User: The target is cobalt chelatase (CbiK) from Lactobacillales: MKSAILLASFGTTFKKTRELTIETIYQELKSAYPNWPIYQAYTSNIVRKRIQEHEGLTRLSPLEALQSLKAEGYQRVYIQPLHVINGSEVDKIYQARRETADQDFQVKIARPLLDIYEDYQDLLSVLDQDIQSLAQDEVMVYMAHGTQAPQFTSYVTLDYMLADKPAYVRCVESYPELEEDFIKDLRQKGIKTVHLRPLMLVAGDHAHNDMASEDPDSWQTQFENYGFHVMIHLEGLGEDPAIRQLYLKHLGELMEEDHAG

The starting nanobody, numbered sequentially along its chain: QVQLQESGGGLEQPGGSLRLSCATSGVIGNIYRMGWYRQAPGKQRELVATFNKRGKAKYADFVEGRFTISRDNAKNTVYLQMNGLRPEDTAVYYCHARVHVDDGEISLHYWGQGTQVTVSS

Modelled complex:
């Protein structure tokens, strides 16, 4: 059965970050599956348009990639999403399957970083490396993108599971947002240093502008206005080998399950 | 896909007041933050005030309690009430909207054409 792997991410306009995350995972997949054809797609039409216009780089959408693979005679495609959560971007991958799959063209879709309960446990184990190094008067505040989809609860769940650790998850564009009362509560607890890091595959626009900037609305400025020392970590999740291995694990589980079934 | 139209600028005396308006239209459902920026001649554009989706306002330090940002959801309009005007407030004031784009790391920025505020010296 002629089979391929499709690595599907949101994408990024930040070339260096793309190389440290998405392209590194691609190379790790090539090393793990040296006899498999491996392709890439980006779910964001805006990112695709911008990188084509500014870099001359063409990346297909999930639908275009699946249509191309089907036309080339592939009979089965395994897709690994590089998204953190399910939601509207991952739904584009599922929609592309609905528009292309039939009895002669099978499309199997792996989990994003967070889906089942074990995924949360796995991510927490990786994040613990950041957290265990913090001094007693320090905390980590992870900046997640957030979502308008029902899956905003994924970030709430992760934050809840961190309750006994000096770490928090807050979102830029949805609940749970960074609120003044939260900042004040950290001050009342005697915290003096706040570490900020994106809970996103790539450190892109939000990390540079909403987390680590001099904008009055940035998280850095908000914490500094309350007297905190702020330590900035401009590193996306995908820069961590342990995170990249979780995506490879999800793909491997999908392929093992499909072989058994 | 979002259109922003400012109004309410003009000439005023020190200590006076102006109310700027920013009407929004088009595909506005994904706007998660609106704000006002200003740009004086020879200076960089700077943030004046923001207003998030939950109604929380934030202000630049130079505002010193003199300006208030507010929203009328029924009219899809954001206001900047400017009191205690000073000559250094003279600038072109721009309405700005940030629009959520999928669950990715990018947001879109939309700007109005600006409205002139002049405070006599």
């Amino acid at each position: 059965m002629k089979s391929a792997i499709l690595l599907a991410s949101f994408g990024t306009t930040f070339k260096k970050t793309r190389e440290l995350t998405i392209e590194t995972i691609y190379q790790e997949l090539k090393s793990a599956y040296p006899n498999w054809p491996i392709y890439q797609a980006y779910t964001s039409n805006i990112v695709r348009k911008r990188i084509q216009e500014h870099e001359g780089l063409t990346r297909l959408s999930p639908l275009e990639a699946l249509q191309s693979l089907k036309a080339e005679g592939y009979q089965r495609v395994y897709i690994q999403p590089l998204h953190v959560i399910n939601g509207s971007e991952v739904d584009k991958i599922y929609q592309a399957r609905r528009e292309t799959a039939d009895q002669d063209f099978q499309v199997k879709i792996a989990r994003p970083l967070l889906d089942i309960y074990e995924d949360y446990q796995d991510l927490l184990s990786v994040l613990d490396q950041d957290i265990q190094s913090l001094a007693q008067d320090e905390v980590m505040v992870y900046m997640a993108h957030g979502t308008q989809a029902p899956q905003f609860t994924s970030y709430v769940t992760l934050d809840y599971m961190l309750a006994d650790k000096p770490a928090y998850v807050r979102c830029v564009e949805s609940y749970p947002e960074l609120e003044e009362d939260f900042i004040k509560d950290l001050r009342q607890k005697g915290i003096k240093t706040v570490h900020l890091r994106p809970l996103m595959l790539v450190a892109g626009d939000h990390a540079h502008n909403d987390m680590a900037s001099e904008d009055p609305d940035s998280w850095q400025t908000q914490f500094e206005n309350y007297g905190f020392h702020v330590m900035i970590h401009l590193e996306g999740l995908g820069e961590d080998p342990a995170i990249r291995q979780l995506y490879l694990k999800h793909l491997g589980e999908l392929m093992e399950e499909d072989h058994a079934g | 896909q979002v259109q922003l139209q400012e109004s309410g600028g003009g000439l005023e005396q020190p200590g006076g007041s102006l109310r700027l308006s920013c009407a929004t239209s088009g595909v506005i459902g994904n706007i998660y933050r609106m704000g006002w920026y200003r740009q004086a001649p020879g200076k960089q554009r700077e943030l004046v005030a923001t207003f998030n989706k939950r109604g929380k306002a934030k202000y630049a330090d130079f505002v010193e309690g003199r300006f208030t940002i507010s929203r009328d959801n029924a009219k899809n309009t954001v206001y900047l009430q400017m009191n205690g005007l000073r000559p250094e407030d003279t600038a072109v004031y721009y309405c700005h909207a940030r629009v959520h784009v999928d669950d990715g790391e990018i947001s879109l920025h939309y700007w109005g054409q600006g409205t002139q505020v002049t405070v006599s010296s």

Reply: All structures and outcomes here are computed predictions, not measurements.

User: In the binder's CDR3, G104 hydrogen-bonds through its backbone to target H145, and L108 rests against target I46. Is the predicted effect of G104A with L108I on affinity positive, negative, or null?

Reply: Negative, so both are dropped. The variant has no reliable placement on the target, and either substitution could be responsible.

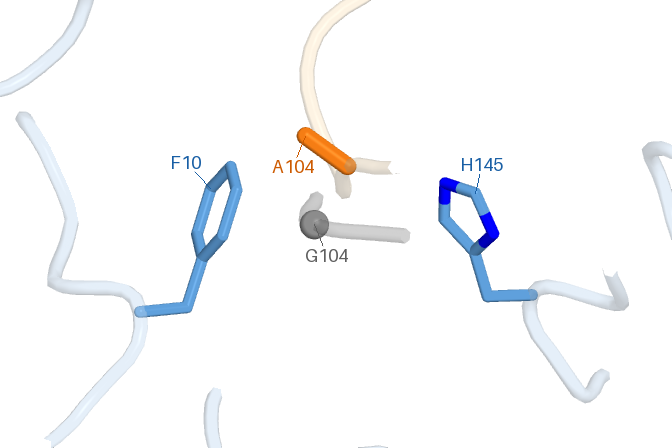
G104A near target F10 and H145, with the old side chain gray, the new one orange and target residues blue. Throughout, dashed lines are the polar contacts of just the one model drawn; the discussion ignores those that don't recur across predictions.

User: In CDR2, R54 forms a salt bridge with target E177, while K58 touches target D217 and hydrogen-bonds to Q222. Would you expect R54G with K58F to loosen the binder's hold?

Reply: No, the modelled hold tightens, making this the best design so far. G54 only grazes E177, but F58 lies against target P216, D217 and Q222. A ring against proline may outweigh the lost polar contacts, though this variant cannot separate the two substitutions.

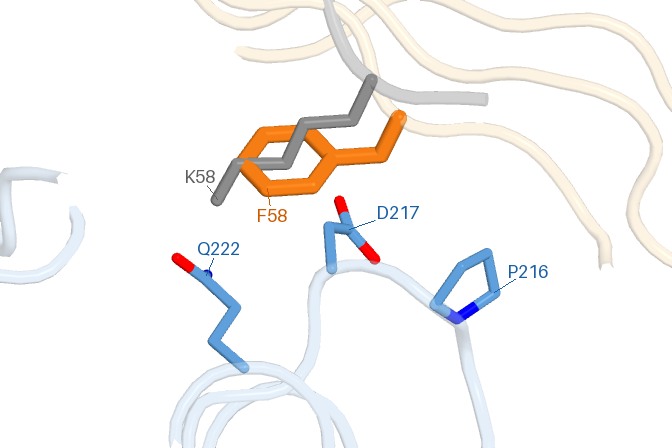
K58F beside target P216, D217 and Q222.

User: E105 in CDR3 touches target V202 and hydrogen-bonds to T12 and, backbone to backbone, D205. Up, down, or flat: how does E105Y affect predicted binding?

Reply: Flat, so E105 stays. Y105 meets target F10, E89 and H145, but the pose shifts, and binder Y32 and T50 lose target E173 and D217, respectively. Gains and losses may cancel.

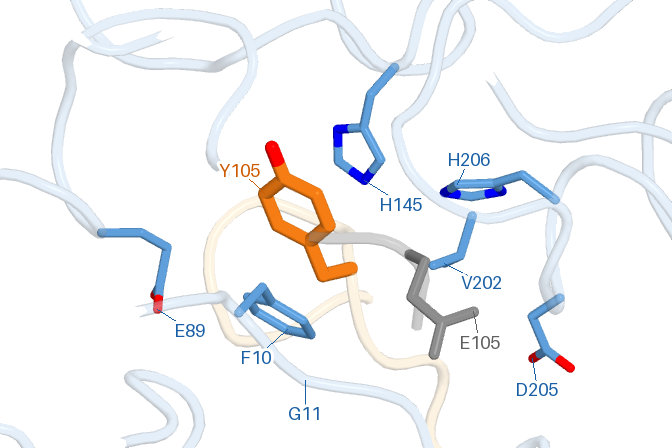
E105Y among target F10, E89, H145, V202 and D205.

User: In CDR2, N52 grazes target E177, and F58 lies against target P216, D217 and Q222. What sign does the predicted effect of N52T with F58W take?

Reply: Negative, and neither is kept. No dependable pose emerges. Tryptophan may be too bulky here, but N52T could also be the cause.

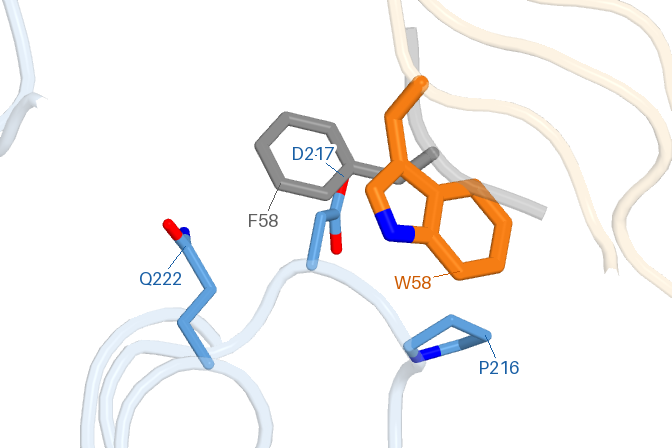
F58W beside target P216, D217 and Q222.

User: Would you expect F58K with E105Y to loosen the hold, replacing the ring at target P216 and the glutamate at target T12?

Reply: Yes, the predicted hold loosens greatly, the pose is uncertain, and both are discarded. E105Y alone is neutral on this design, which points to losing F58 as the main cost.

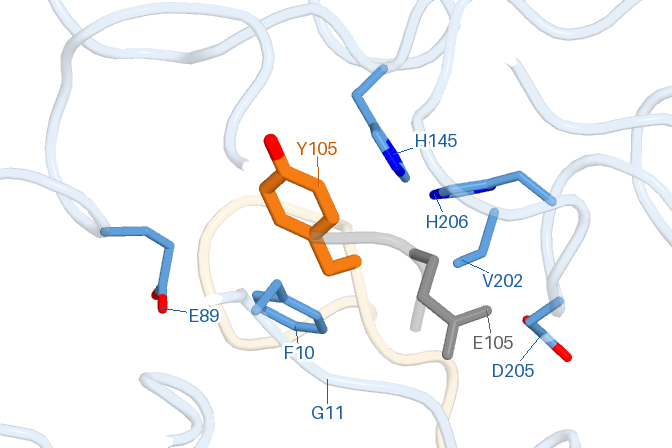
E105Y near target F10, H145, V202 and D205.

User: Binder E105 still contacts target T12, V202 and D205. Does E105R send predicted binding up, down, or leave it flat?

Reply: Far down, so it is dropped. With no trustworthy pose, the reason is a guess: a site that accepts glutamate and tyrosine may not tolerate a long, positively charged side chain.

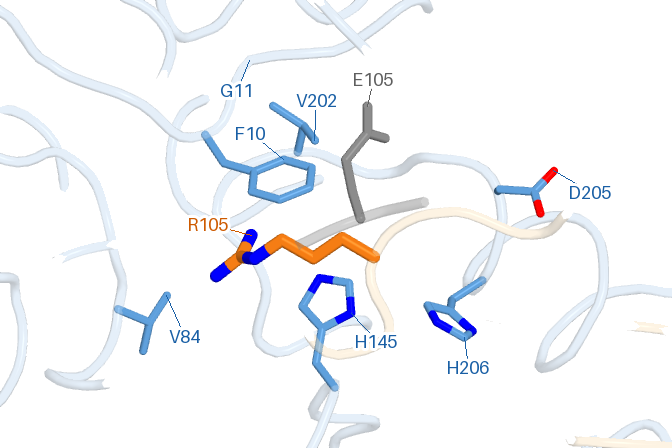
E105R among target F10, V84, H145, V202 and H206.

User: D102 in CDR3 hydrogen-bonds to target S88, T147 and H145, and sits near the like-charged E89. Is D102E predicted to be positive, negative, or null for affinity?

Reply: Positive, and it becomes the best design so far. The pose shifts, and E102 touches target F10, hydrogen-bonds to S44 and the backbone of N45 and I46, and forms a salt bridge with K92. The extra methylene probably brings these partners within reach, outweighing the still nearby E89 and some contacts lost elsewhere.

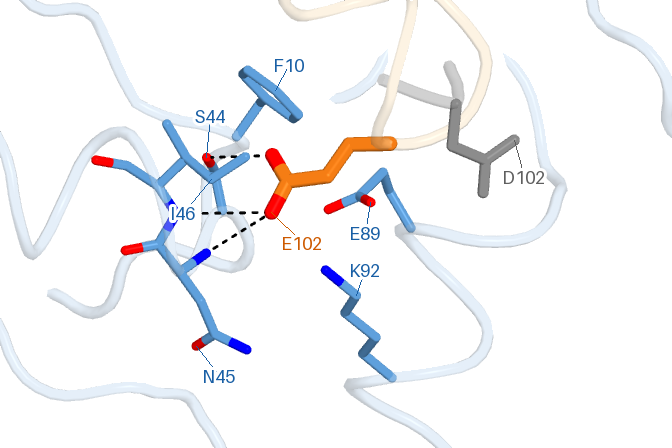
D102E near target F10, S44, N45, I46 and K92, with the old binder laid onto the new pose.

User: F58Y adds a hydroxyl to the ring lying against target P216, D217 and Q222. Would you expect a looser hold?

Reply: Yes, it is predicted to loosen, so F58 stays. Y58 keeps all three neighbors and adds a hydrogen bond to Q222, so the contacts don't explain the loss. Perhaps the bond fails to repay stripping water from the hydroxyl.

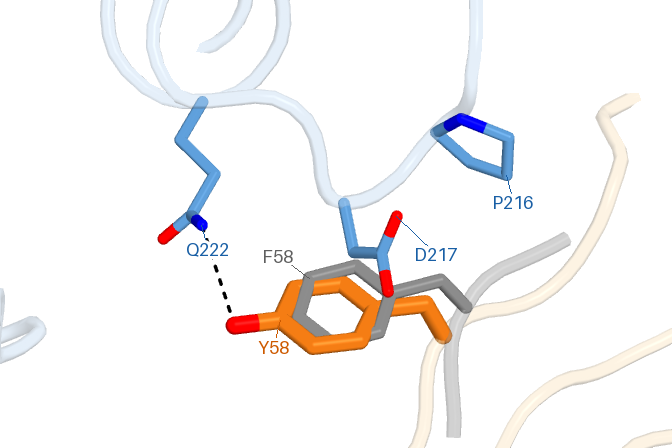
F58Y beside target P216, D217 and Q222.

User: R33 in CDR1 forms salt bridges with target D215 and D217. Up, down, or flat for predicted binding with R33K?

Reply: Flat, and R33 stays. K33 pairs only with D217, suggesting that one salt bridge is enough here.

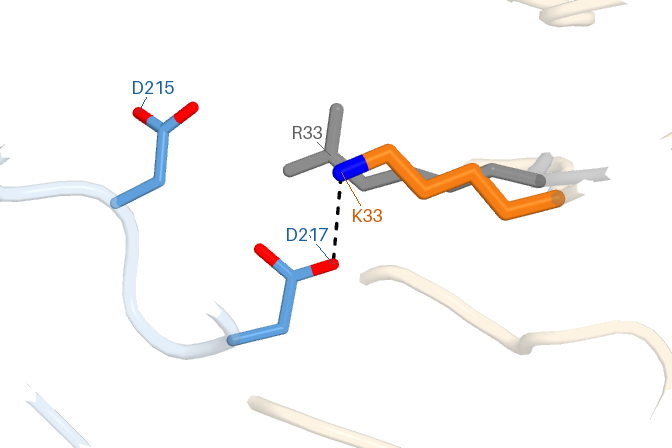
R33K near target D215 and D217.

User: Binder F58 covers target P216, and G104's backbone now hydrogen-bonds to target H206. Is the predicted effect of F58V with G104T positive, negative, or null?

Reply: Strongly negative, with no credible pose, so neither is kept. Valine offers less surface than the ring, and branched threonine may strain CDR3, but their effects cannot be separated.

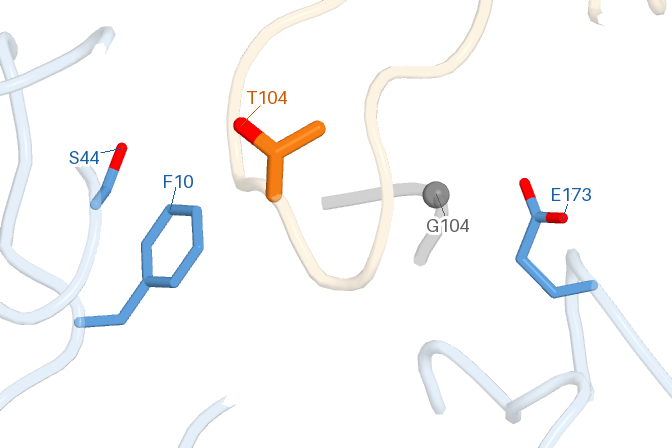
G104T near target F10, S44 and E173, with the variant laid onto the earlier design's pose.

User: Y59 in CDR2 brushes target P216, while E102 bonds to target S44, N45, I46 and K92. Should Y59E with E102P loosen the hold?

Reply: Yes, the predicted loss is large, and both are dropped. The binder's position is unresolved. Proline cannot make the carboxylate's bonds and restricts the backbone, a plausible cause, although Y59E may contribute.

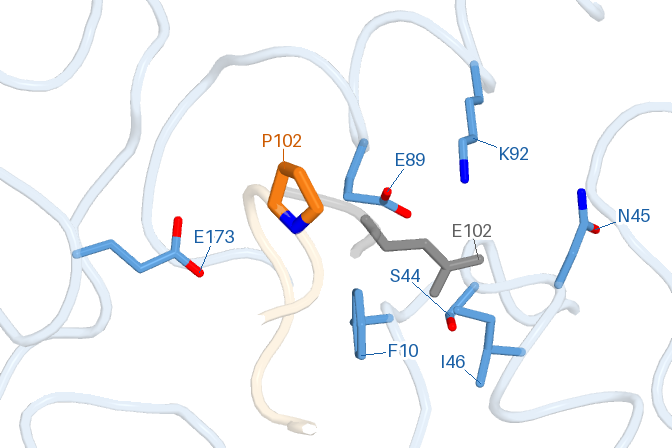
E102P among target F10, S44, N45, I46 and K92.

User: F58R replaces the ring against target P216, D217 and Q222. Is predicted binding up, down, or flat?

Reply: Far down, so F58 remains. R58 forms a salt bridge with D217 but gives up the ring's packing, and binder K56 loses its salt bridge with target E180. This patch seems to reward a nonpolar ring over charge pairing.

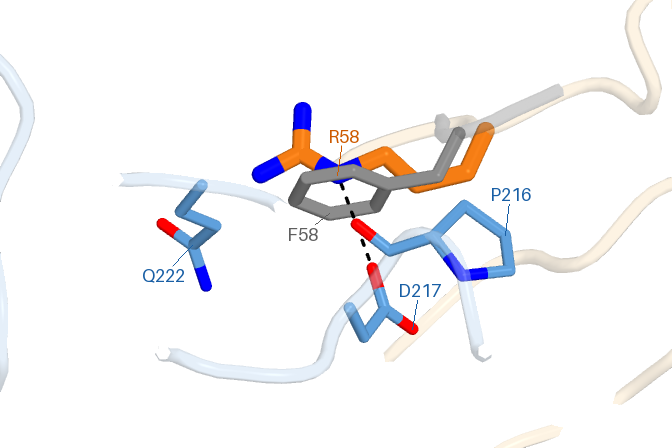
F58R beside target P216, D217 and Q222.

User: In the design carrying E102, binder E105 touches target F10 and H145. Is E105Y's predicted effect here positive, negative, or null?

Reply: Positive, giving a new best design so far. Y105 contacts target F10, E89 and H145, much as when it was neutral. Now, however, the glutamate has no T12 hydrogen bond to surrender, and the pose may already suit a ring between those aromatic neighbors.

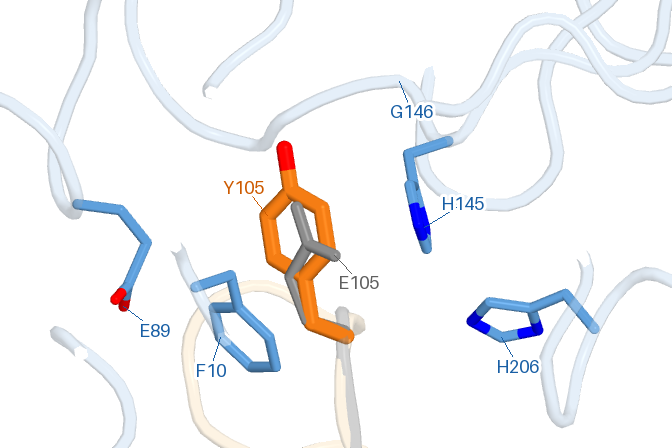
E105Y among target F10, E89, H145, G146 and H206.

User: With Y105 in place, binder R33 still pairs with target D215 and D217. Would you expect R33K to loosen the hold?

Reply: No, the modelled hold is about unchanged, and R33 stays. Lysine again keeps only the D217 bridge, so the D215 bridge appears dispensable.

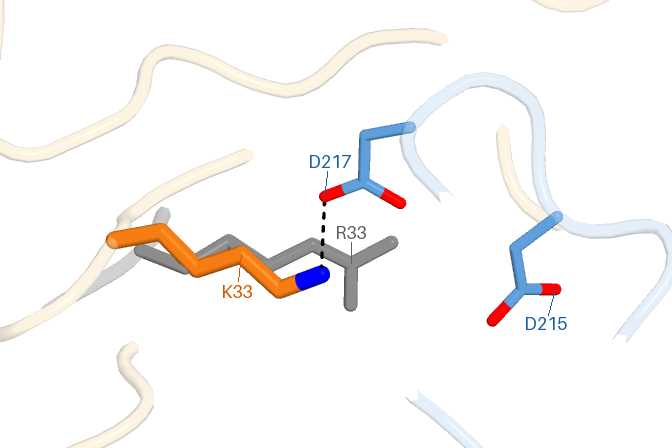
R33K near target D215 and D217.

User: Binder R33 has those two bridges, and G104 has its backbone bond to target H206. Up, down, or flat for predicted binding when R33K accompanies G104N?

Reply: Up, and both enter the best design so far. K33 pairs with target D217. N104 keeps the H206 bond, nestles against target H145 and G146, and hydrogen-bonds to their backbone, though binder D103 loses some contacts. Since R33K alone is neutral, the asparagine probably supplies the gain, its amide making bonds that glycine cannot.

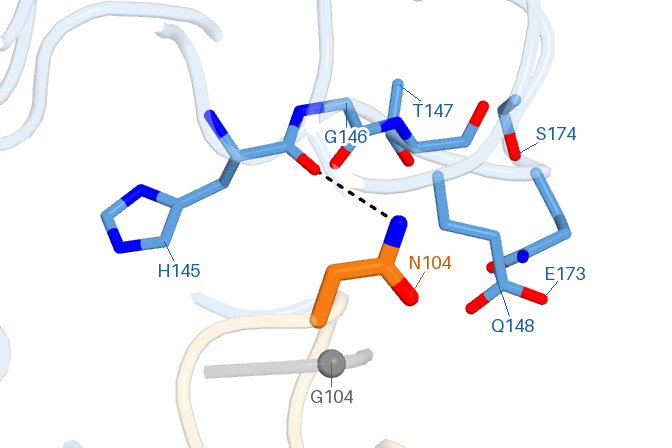
G104N near target H145, G146, T147 and Q148.

User: K53 in CDR2 only skims target E173. Is the predicted effect of K53Y on affinity positive, negative, or null?

Reply: Negative, so K53 stays. Y53 finds no lasting target contact, and binder N104 loses its bond to the backbone of target H145. Lysine may help through longer-range attraction to E173, but that is uncertain.

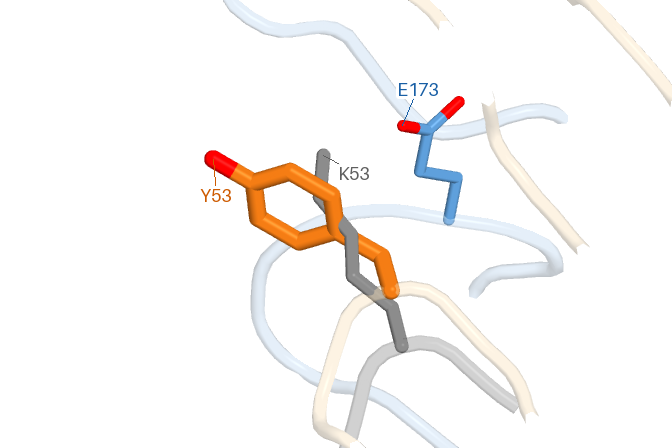
K53Y near target E173.

User: Which design is best overall, and what does this target want from a binder?

Reply: The best carries R33K, R54G, K58F, D102E, G104N and E105Y. It is predicted to bind far better than the start, with a confidently modelled interface: QVQLQESGGGLEQPGGSLRLSCATSGVIGNIYKMGWYRQAPGKQRELVATFNKGGKAFYADFVEGRFTISRDNAKNTVYLQMNGLRPEDTAVYYCHARVHVEDNYISLHYWGQGTQVTVSS

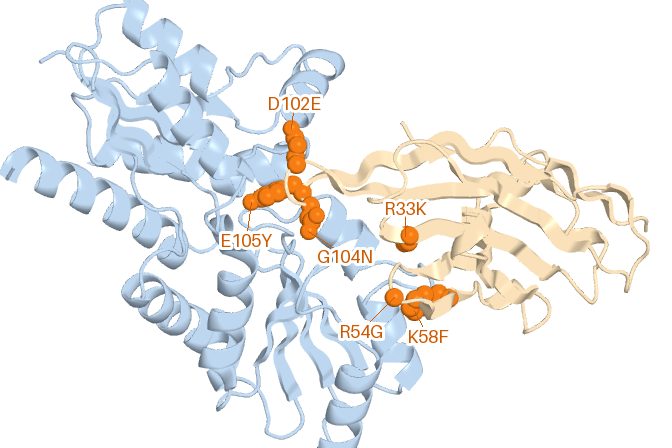
The final complex, with the target pale blue, the binder pale orange and side chains that differ from the start as orange spheres.

The predictions favor a CDR3 that combines polar reach with aromatic packing. That means glutamate at 102 for target S44, N45 and K92, asparagine at 104 for the backbone of target H145 and G146, and, with E102 present, tyrosine at 105 against target F10 and H145. Binder R98, H100, D103 and I106 also contact the target, but no variant tests them.

Outside CDR3, they favor phenylalanine at 58 against target P216, D217 and Q222. Either arginine or lysine serves at 33, opposite target D217, and lysine is preferred to tyrosine at 53.

They argue against arginine at 105 and against arginine, tyrosine and probably lysine at 58, even where a new polar bond forms. Tryptophan or valine at 58, proline at 102, and alanine or threonine at 104 are also suspect, but each appears only alongside another substitution.